Scientist: The starting design is a nanobody against a ubiquitin-like domain-containing protein from Roseburia, with both chains numbered sequentially.

Target: MEEKVVVEFINDMKQTHVDLEIPLEITANDLVLALNEAYGLGMDTDNIFSCYLVAENPIAFLRGNKTLKEFGIRNGSYIIYRRA

Nanobody: QVQLQESGGGLVQAGGSLTLSCAVSGLTFSSSVMGWFRQAPGKEREFVAAILVNVGIMYYTDSVKGRFTISRDNAKNTVFLQMNSLKPEDTAVYYCAAGRFSSFGLDSPYDDYDYWGQGTQVTVSS

Computed backbone of the complex, before any changes:
């Protein structure tokens, strides 16, 4: 049984947001790849370890092979795409 | 040849439940966006729910949040829509749709789906 949480995905570049239900067992890299493709964020995923999303509640840079559970992502977390 | 086959529609009383299934063949299921849409008589087809099959990220239209659940079974190439607490306004033909990952996002999926099923009727009596 997959453990899932509802988060708010915020695209600061387009000033948009959406509530998504996300499984906690996926990795930060899985999330980056999926959202980059689904929302056309424009990240260069050939260099995946340089790509990240910002989390709030808790504050984190979501990158790499740790799971979202390991980062402490929970119901009400924000996941934010922001370019430098 | 891509084929989407919906099943599970029918007549149910308000407050009841139904589960729709959509069996998919002829495409790579794990790399698909799967969606459910519905169309009531005289209305435009509207988005209900979508799932990114590979990662299981899901999105719902506001009117079904908390009542409907989209899910998938990767071993059976099947996506489901569990509909609870049904209301007469949920009466519609429900369509399964499949698309590739694209830049339109889960929250506006209706214009980029490549493949559609023939639909299954859901009727909710008052």
């Amino acid at each position: 049984m997959e453990e899932k949480v509802v988060v708010e995905f915020i695209n600061d570049m387009k000033q948009t947001h959406v509530d998504l239900e996300i499984p906690l067992e996926i990795t930060a890299n899985d999330l980056v790849l999926a959202l980059n493709e689904a929302y056309g964020l424009g990240m260069d995923t050939d260099n995946i370890f340089s790509c990240y999303l910002v989390a709030e509640n808790p504050i984190a840079f979501l990158r790499g092979n740790k799971t979202l559970k390991e980062f402490g992502i929970r119901n009400g977390s924000y996941i934010i795409y922001r370019r430098a | 040849q891509v084929q989407l086959q919906e099943s599970g529609g029918g007549l149910v009383q308000a407050g009841g439940s139904l589960t729709l299934s959509c069996a998919v063949s002829g495409l790579t299921f794990s790399s698909s966006v799967m969606g459910w849409f519905r169309q009531a008589p005289g209305k435009e087809r509207e988005f209900v729910a979508a799932i990114l099959v590979n990662v299981g990220i899901m999105y719902y239209t506001d009117s079904v949040k908390g009542r409907f659940t989209i899910s998938r079974d990767n071993a059976k190439n099947t996506v489901f829509l569990q509909m609870n607490s049904l209301k007469p306004e949920d009466t519609a033909v429900y369509y399964c749709a499949a698309g590739r990952f694209s830049s339109f996002g889960l929250d506006s999926p209706y214009d980029d789906y490549d493949y559609w099923g023939q639909g299954t009727q859901v009727t909710v009596s008052s």

How does it sit?

Colleague: Mostly through CDR2. Binder I57, M58 and Y59 lie along the target's V18–I22 strand, while L52, V55 and CDR3 meet the helix bearing target A34, E37 and A38. Framework R72 forms a salt bridge with target E2. Every structure and outcome here comes from prediction, with nothing measured.

Scientist: What does G56->I do? This CDR2 glycine only grazes target E21 and P23.

Colleague: Computed binding goes down sharply, and no reliable pose emerges. The loop probably needs glycine's small size or backbone freedom.

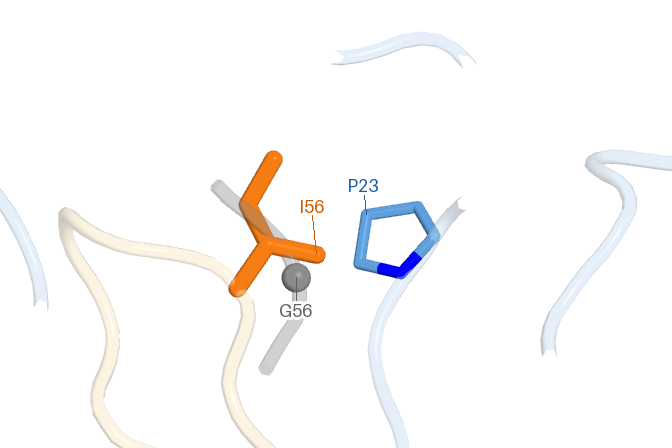
G56->I beside target P23, with the old side chain gray, the new one orange and the target blue. Here and below, any dashes link polar atoms that lie close in one sampled model; the text counts only contacts that most of the models share.

Scientist: And S31->R, in CDR1, where serine has no lasting contact?

Colleague: It ranks far higher and becomes the incumbent. R31 forms a salt bridge with target E37, plausibly because arginine has both the reach and the opposite charge. Binder F101 gains packing on target A34 and A38, and binder F104 on target L20, though binder G105 loses its backbone hydrogen bond to target A38.

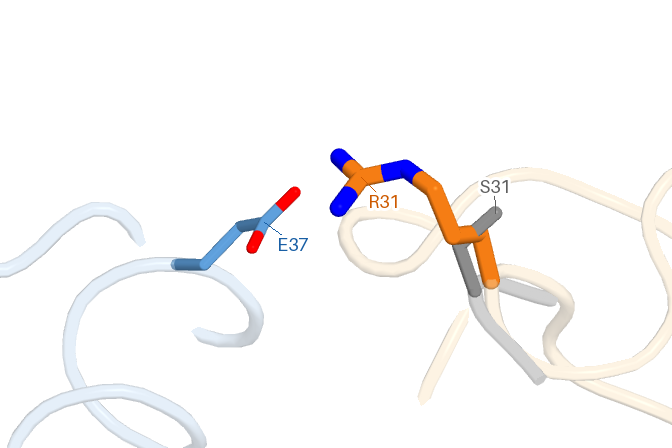
S31->R with target E37.

Scientist: What about S32->Y + M58->A + Y110->E? Only M58 has steady contacts, packing against target K4 and E21 and hydrogen-bonding to the E21 backbone.

Colleague: The modelled interface improves, so all three carry forward. A58 keeps the backbone bond, and binder Y60 now packs against and hydrogen-bonds to target E21. Y32 and E110 stay clear. Trimming methionine may let Y60 settle in, but no substitution can take sole credit.

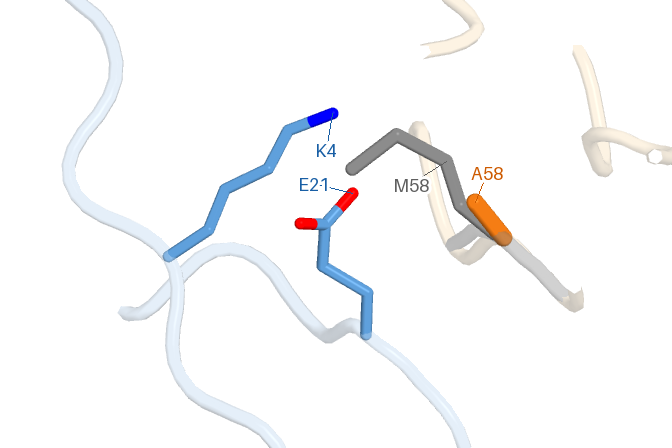
M58->A with target K4 and E21.

Scientist: Then A58->I, where alanine holds just that backbone bond to target E21?

Colleague: The variant ranks far lower. I58 retains the bond and packs against target K4, and binder G105 regains its bond to target A38, but binder Y60 loses its hydrogen bond to target E21. The branched side chain may nudge the strand pairing out of position.

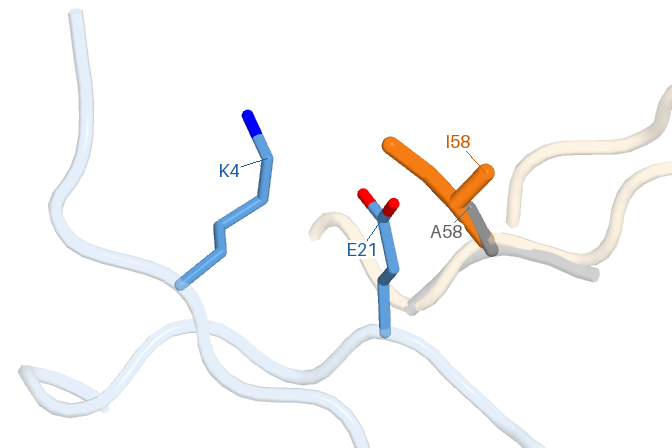
A58->I with target K4 and E21.

Scientist: How does G56->Y + F104->I fare? G56 brushes target K4, E21 and P23, while F104, in CDR3, rests on target L20 and Y39.

Colleague: It is predicted to destabilize the complex severely, leaving no trustworthy pose. Bulk at 56 is suspect again, although losing the phenylalanine ring could also contribute.

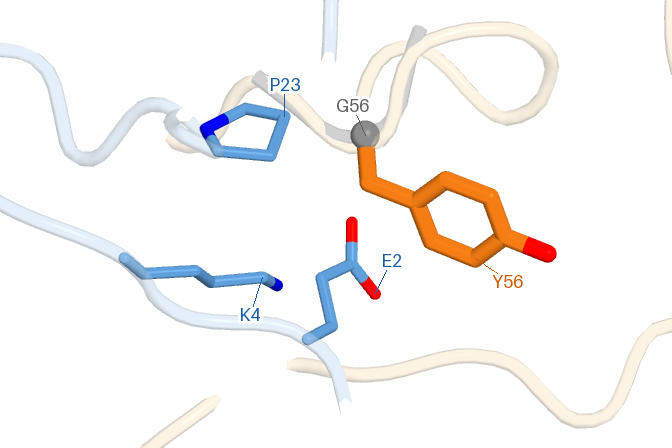
G56->Y with target E2, K4 and P23.

Scientist: Consider A58->H + S102->W + L106->S. A58 bonds to the target E21 backbone, S102 skims target A38, and L106 lightly meets target H17, V18 and Y39.

Colleague: Computed binding drops steeply, and the binder cannot be placed with confidence. Histidine or tryptophan might crowd the interface, but the effects are inseparable.

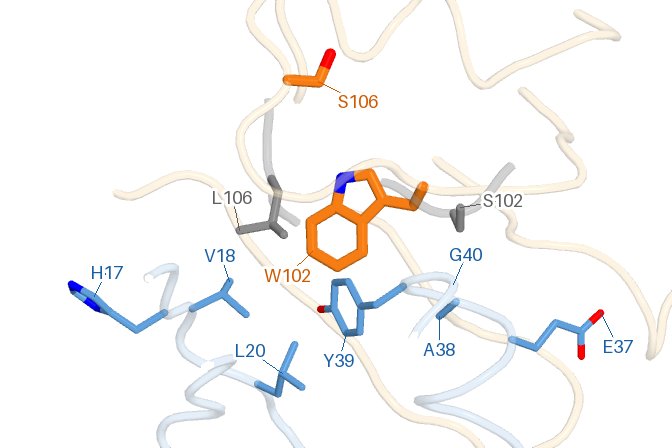
S102->W + L106->S laid onto the earlier design's pose, with target H17, V18, L20 and E37–G40.

Scientist: What happens with F104->I + G105->A? F104 covers target L20 and Y39, and G105 has no stable contact.

Colleague: The modelled interface deteriorates badly. I104 merely grazes target A38, while A105 packs against target Y39 and binder S102 against target E37. Those gains apparently cannot replace a broad ring spanning strand and helix.

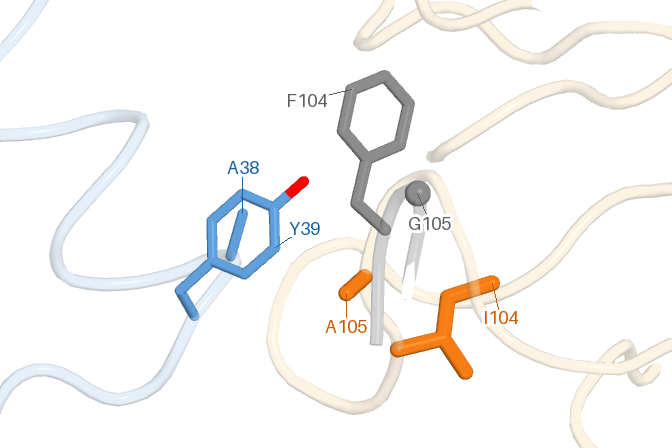
F104->I + G105->A with target A38 and Y39, the old binder laid onto the new pose.

Scientist: And A58->S + Y59->W + F104->I? A58 pairs with target E21, Y59 lies on target V18 and L20, and F104 on target L20 and Y39.

Colleague: That ranks lower. S58 keeps the backbone bond and adds hydrogen bonds to target K4 and E21, and the binder's G56 backbone also bonds to target K4. However, W59 loses target V18, and I104 sits on target A38 and Y39 without reaching L20. Lost hydrophobic packing may outweigh the polar gains.

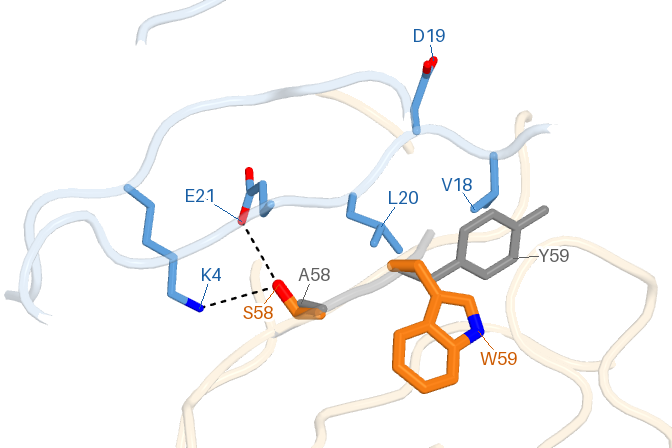
A58->S + Y59->W with target K4 and V18–E21.

Scientist: What does A58->P do at that backbone link to target E21?

Colleague: Computed binding plunges, with no dependable pose. Proline lacks an amide hydrogen and restricts the backbone, so it likely disrupts the strand pairing.

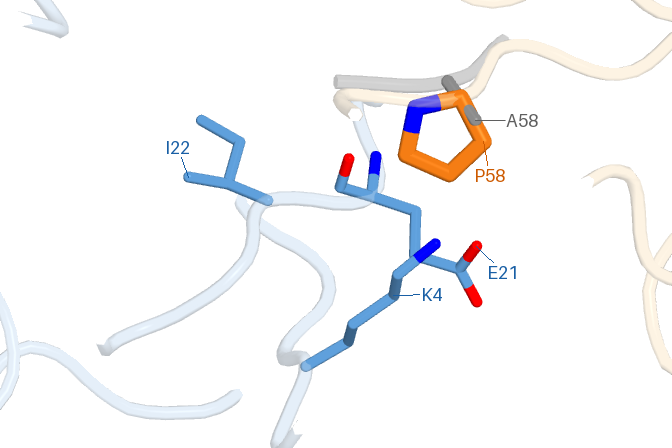
A58->P laid onto the earlier design's pose, with target K4, E21 and I22.

Scientist: How about S103->G, at a CDR3 serine with no consistent contact?

Colleague: The ranking is essentially unchanged, and the incumbent stays. G103 brushes target A38 and Y39, while binder Y59 slips off target L20. The serine side chain seems to contribute little.

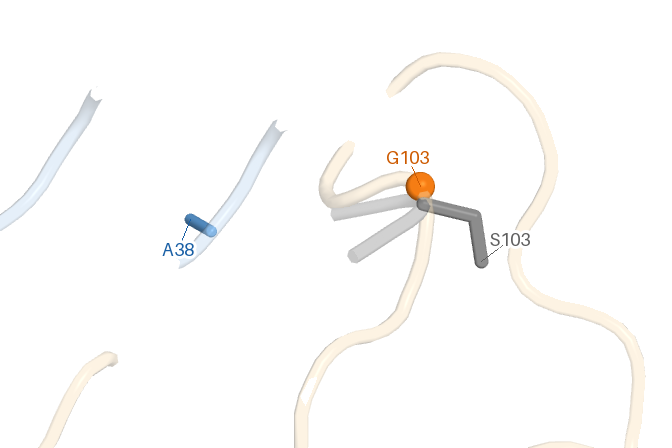
S103->G with target A38.

Scientist: Take I57->F + Y59->F + L106->Y. I57 packs against target L20 and I22, Y59 against target V18 and L20, and L106 skims target H17, V18 and Y39.

Colleague: This ranks far below the incumbent and gives no credible pose. A ring may overfill the space isoleucine occupies, though either other substitution could be responsible.

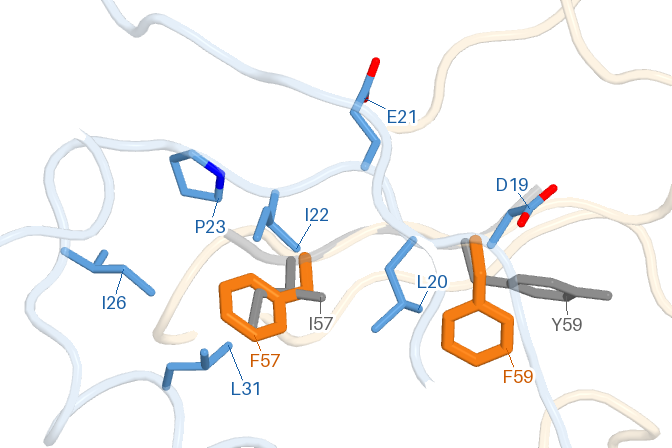
I57->F + Y59->F with target D19–P23, I26 and L31.

Scientist: And G56->V + I57->S? G56 just touches target K4, E21 and P23, and I57 nestles against target L20 and I22.

Colleague: The complex is predicted to be strongly destabilized, and its pose is uncertain. Valine may crowd the turn, while serine would leave a hydrophobic patch poorly covered.

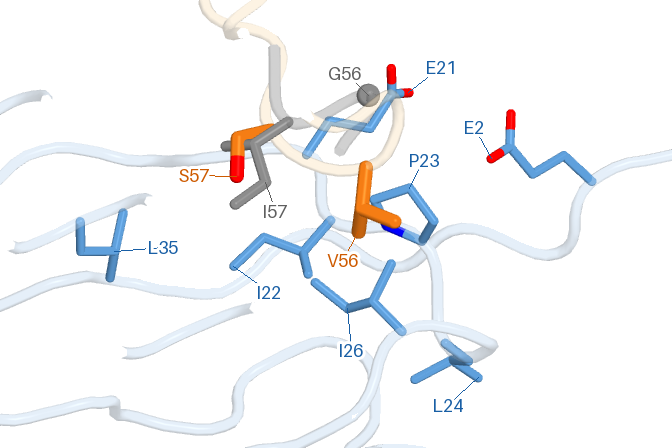
G56->V + I57->S laid onto the earlier design's pose, with target E2, E21–L24, I26 and L35.

Scientist: What of Y59->R + F101->A? Y59 contacts target V18 and L20, and F101 now only grazes target A38.

Colleague: Computed binding goes up, making this the incumbent. R59 packs against target L20, and A101 against target E37. Arginine's aliphatic stem may preserve packing while its charge suits the acidic surface, and alanine may let CDR3 sit closer. Neither effect is isolated.

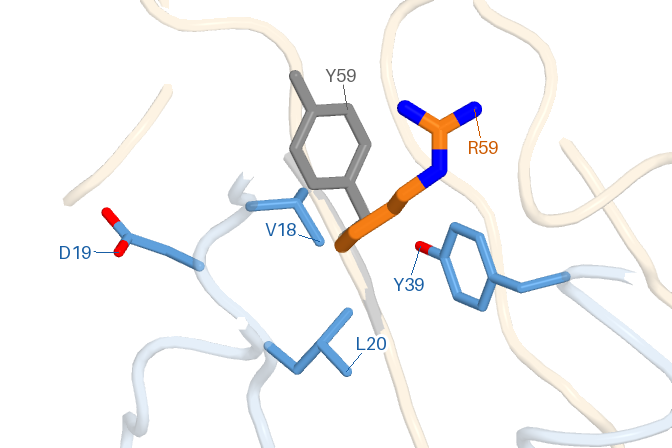
Y59->R with target V18, D19, L20 and Y39.

Scientist: Now I57->K + G105->I? I57 sits against target L20, I22 and I26, and G105 brushes target A38 and Y39.

Colleague: The variant ranks much lower, without a convincing pose. Burying lysine among hydrophobic residues is probably costly, and isoleucine may crowd CDR3.

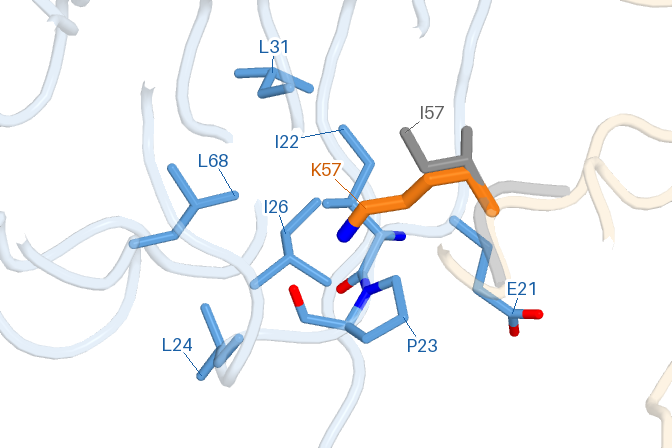
I57->K laid onto the earlier design's pose, with target E21–L24, I26, L31 and L68.

Scientist: What about R59->E + G105->D? R59 lies on target L20, and G105 skims target A38 and Y39.

Colleague: The modelled interface deteriorates sharply. E59 packs against target V18 and L20 and hydrogen-bonds to target Y39, while D105 just reaches target A38. These contacts don't explain the drop; repulsion from the acidic target might.

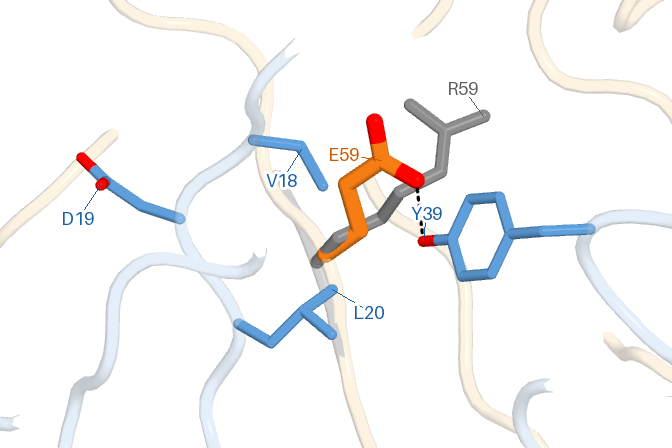
R59->E + G105->D, showing position 59 with target V18, D19, L20 and Y39.

Scientist: And F104->I + G105->A on this incumbent? F104 now spans target L20, A38 and Y39, with G105 brushing the latter two.

Colleague: Computed binding again falls a long way. I104 hardly reaches target A38, and A105 packs against target Y39. Binder L52 gains target A34 and binder R59 gains target V18, seemingly without compensating for the lost ring, though A105 may share the blame.

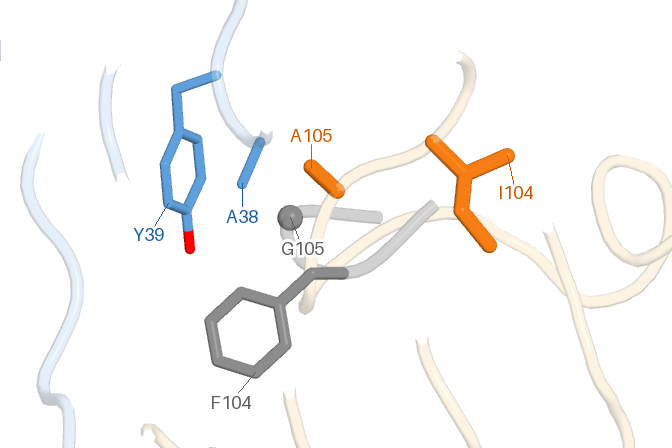
F104->I + G105->A with target A38 and Y39, the old binder laid onto the new pose.

Scientist: Which design comes out best overall?

Colleague: The one carrying S31->R + S32->Y + M58->A + Y59->R + F101->A + Y110->E. It ranks far above the start, with a confidently predicted interface.

Its sequence is: QVQLQESGGGLVQAGGSLTLSCAVSGLTFSRYVMGWFRQAPGKEREFVAAILVNVGIARYTDSVKGRFTISRDNAKNTVFLQMNSLKPEDTAVYYCAAGRASSFGLDSPEDDYDYWGQGTQVTVSS

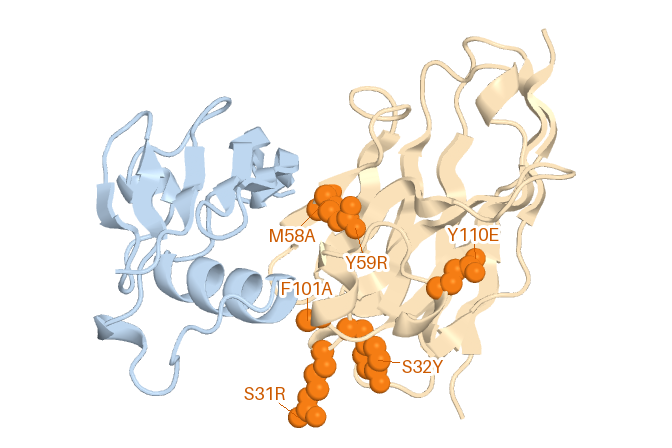
The whole final complex, target pale blue and binder pale orange, with side chains that differ from the start as orange spheres.

Scientist: So what does this target want from a binder?

Colleague: The predictions favor a CDR2 that hugs the target's strand: glycine at 56, isoleucine at 57 against target L20, I22 and I26, and a small residue at 58 whose backbone pairs with target E21, supported by binder Y60. Binder L52 and V55 cover the helix, and phenylalanine at 104 bridges target L20, A38 and Y39.

They also favor positive charge around this acidic site. Binder K65 and R72 pair with target D19 and E2, and arginine suits 59. Arginine at 31 gives the clearest single gain, although its bridge to target E37 is not among the final contacts.

Avoid bulk at 56 and isoleucine or proline at 58. Replacing I57 or F104, enlarging G105 and making 59 acidic also look unfavorable, though that evidence comes only from combined substitutions.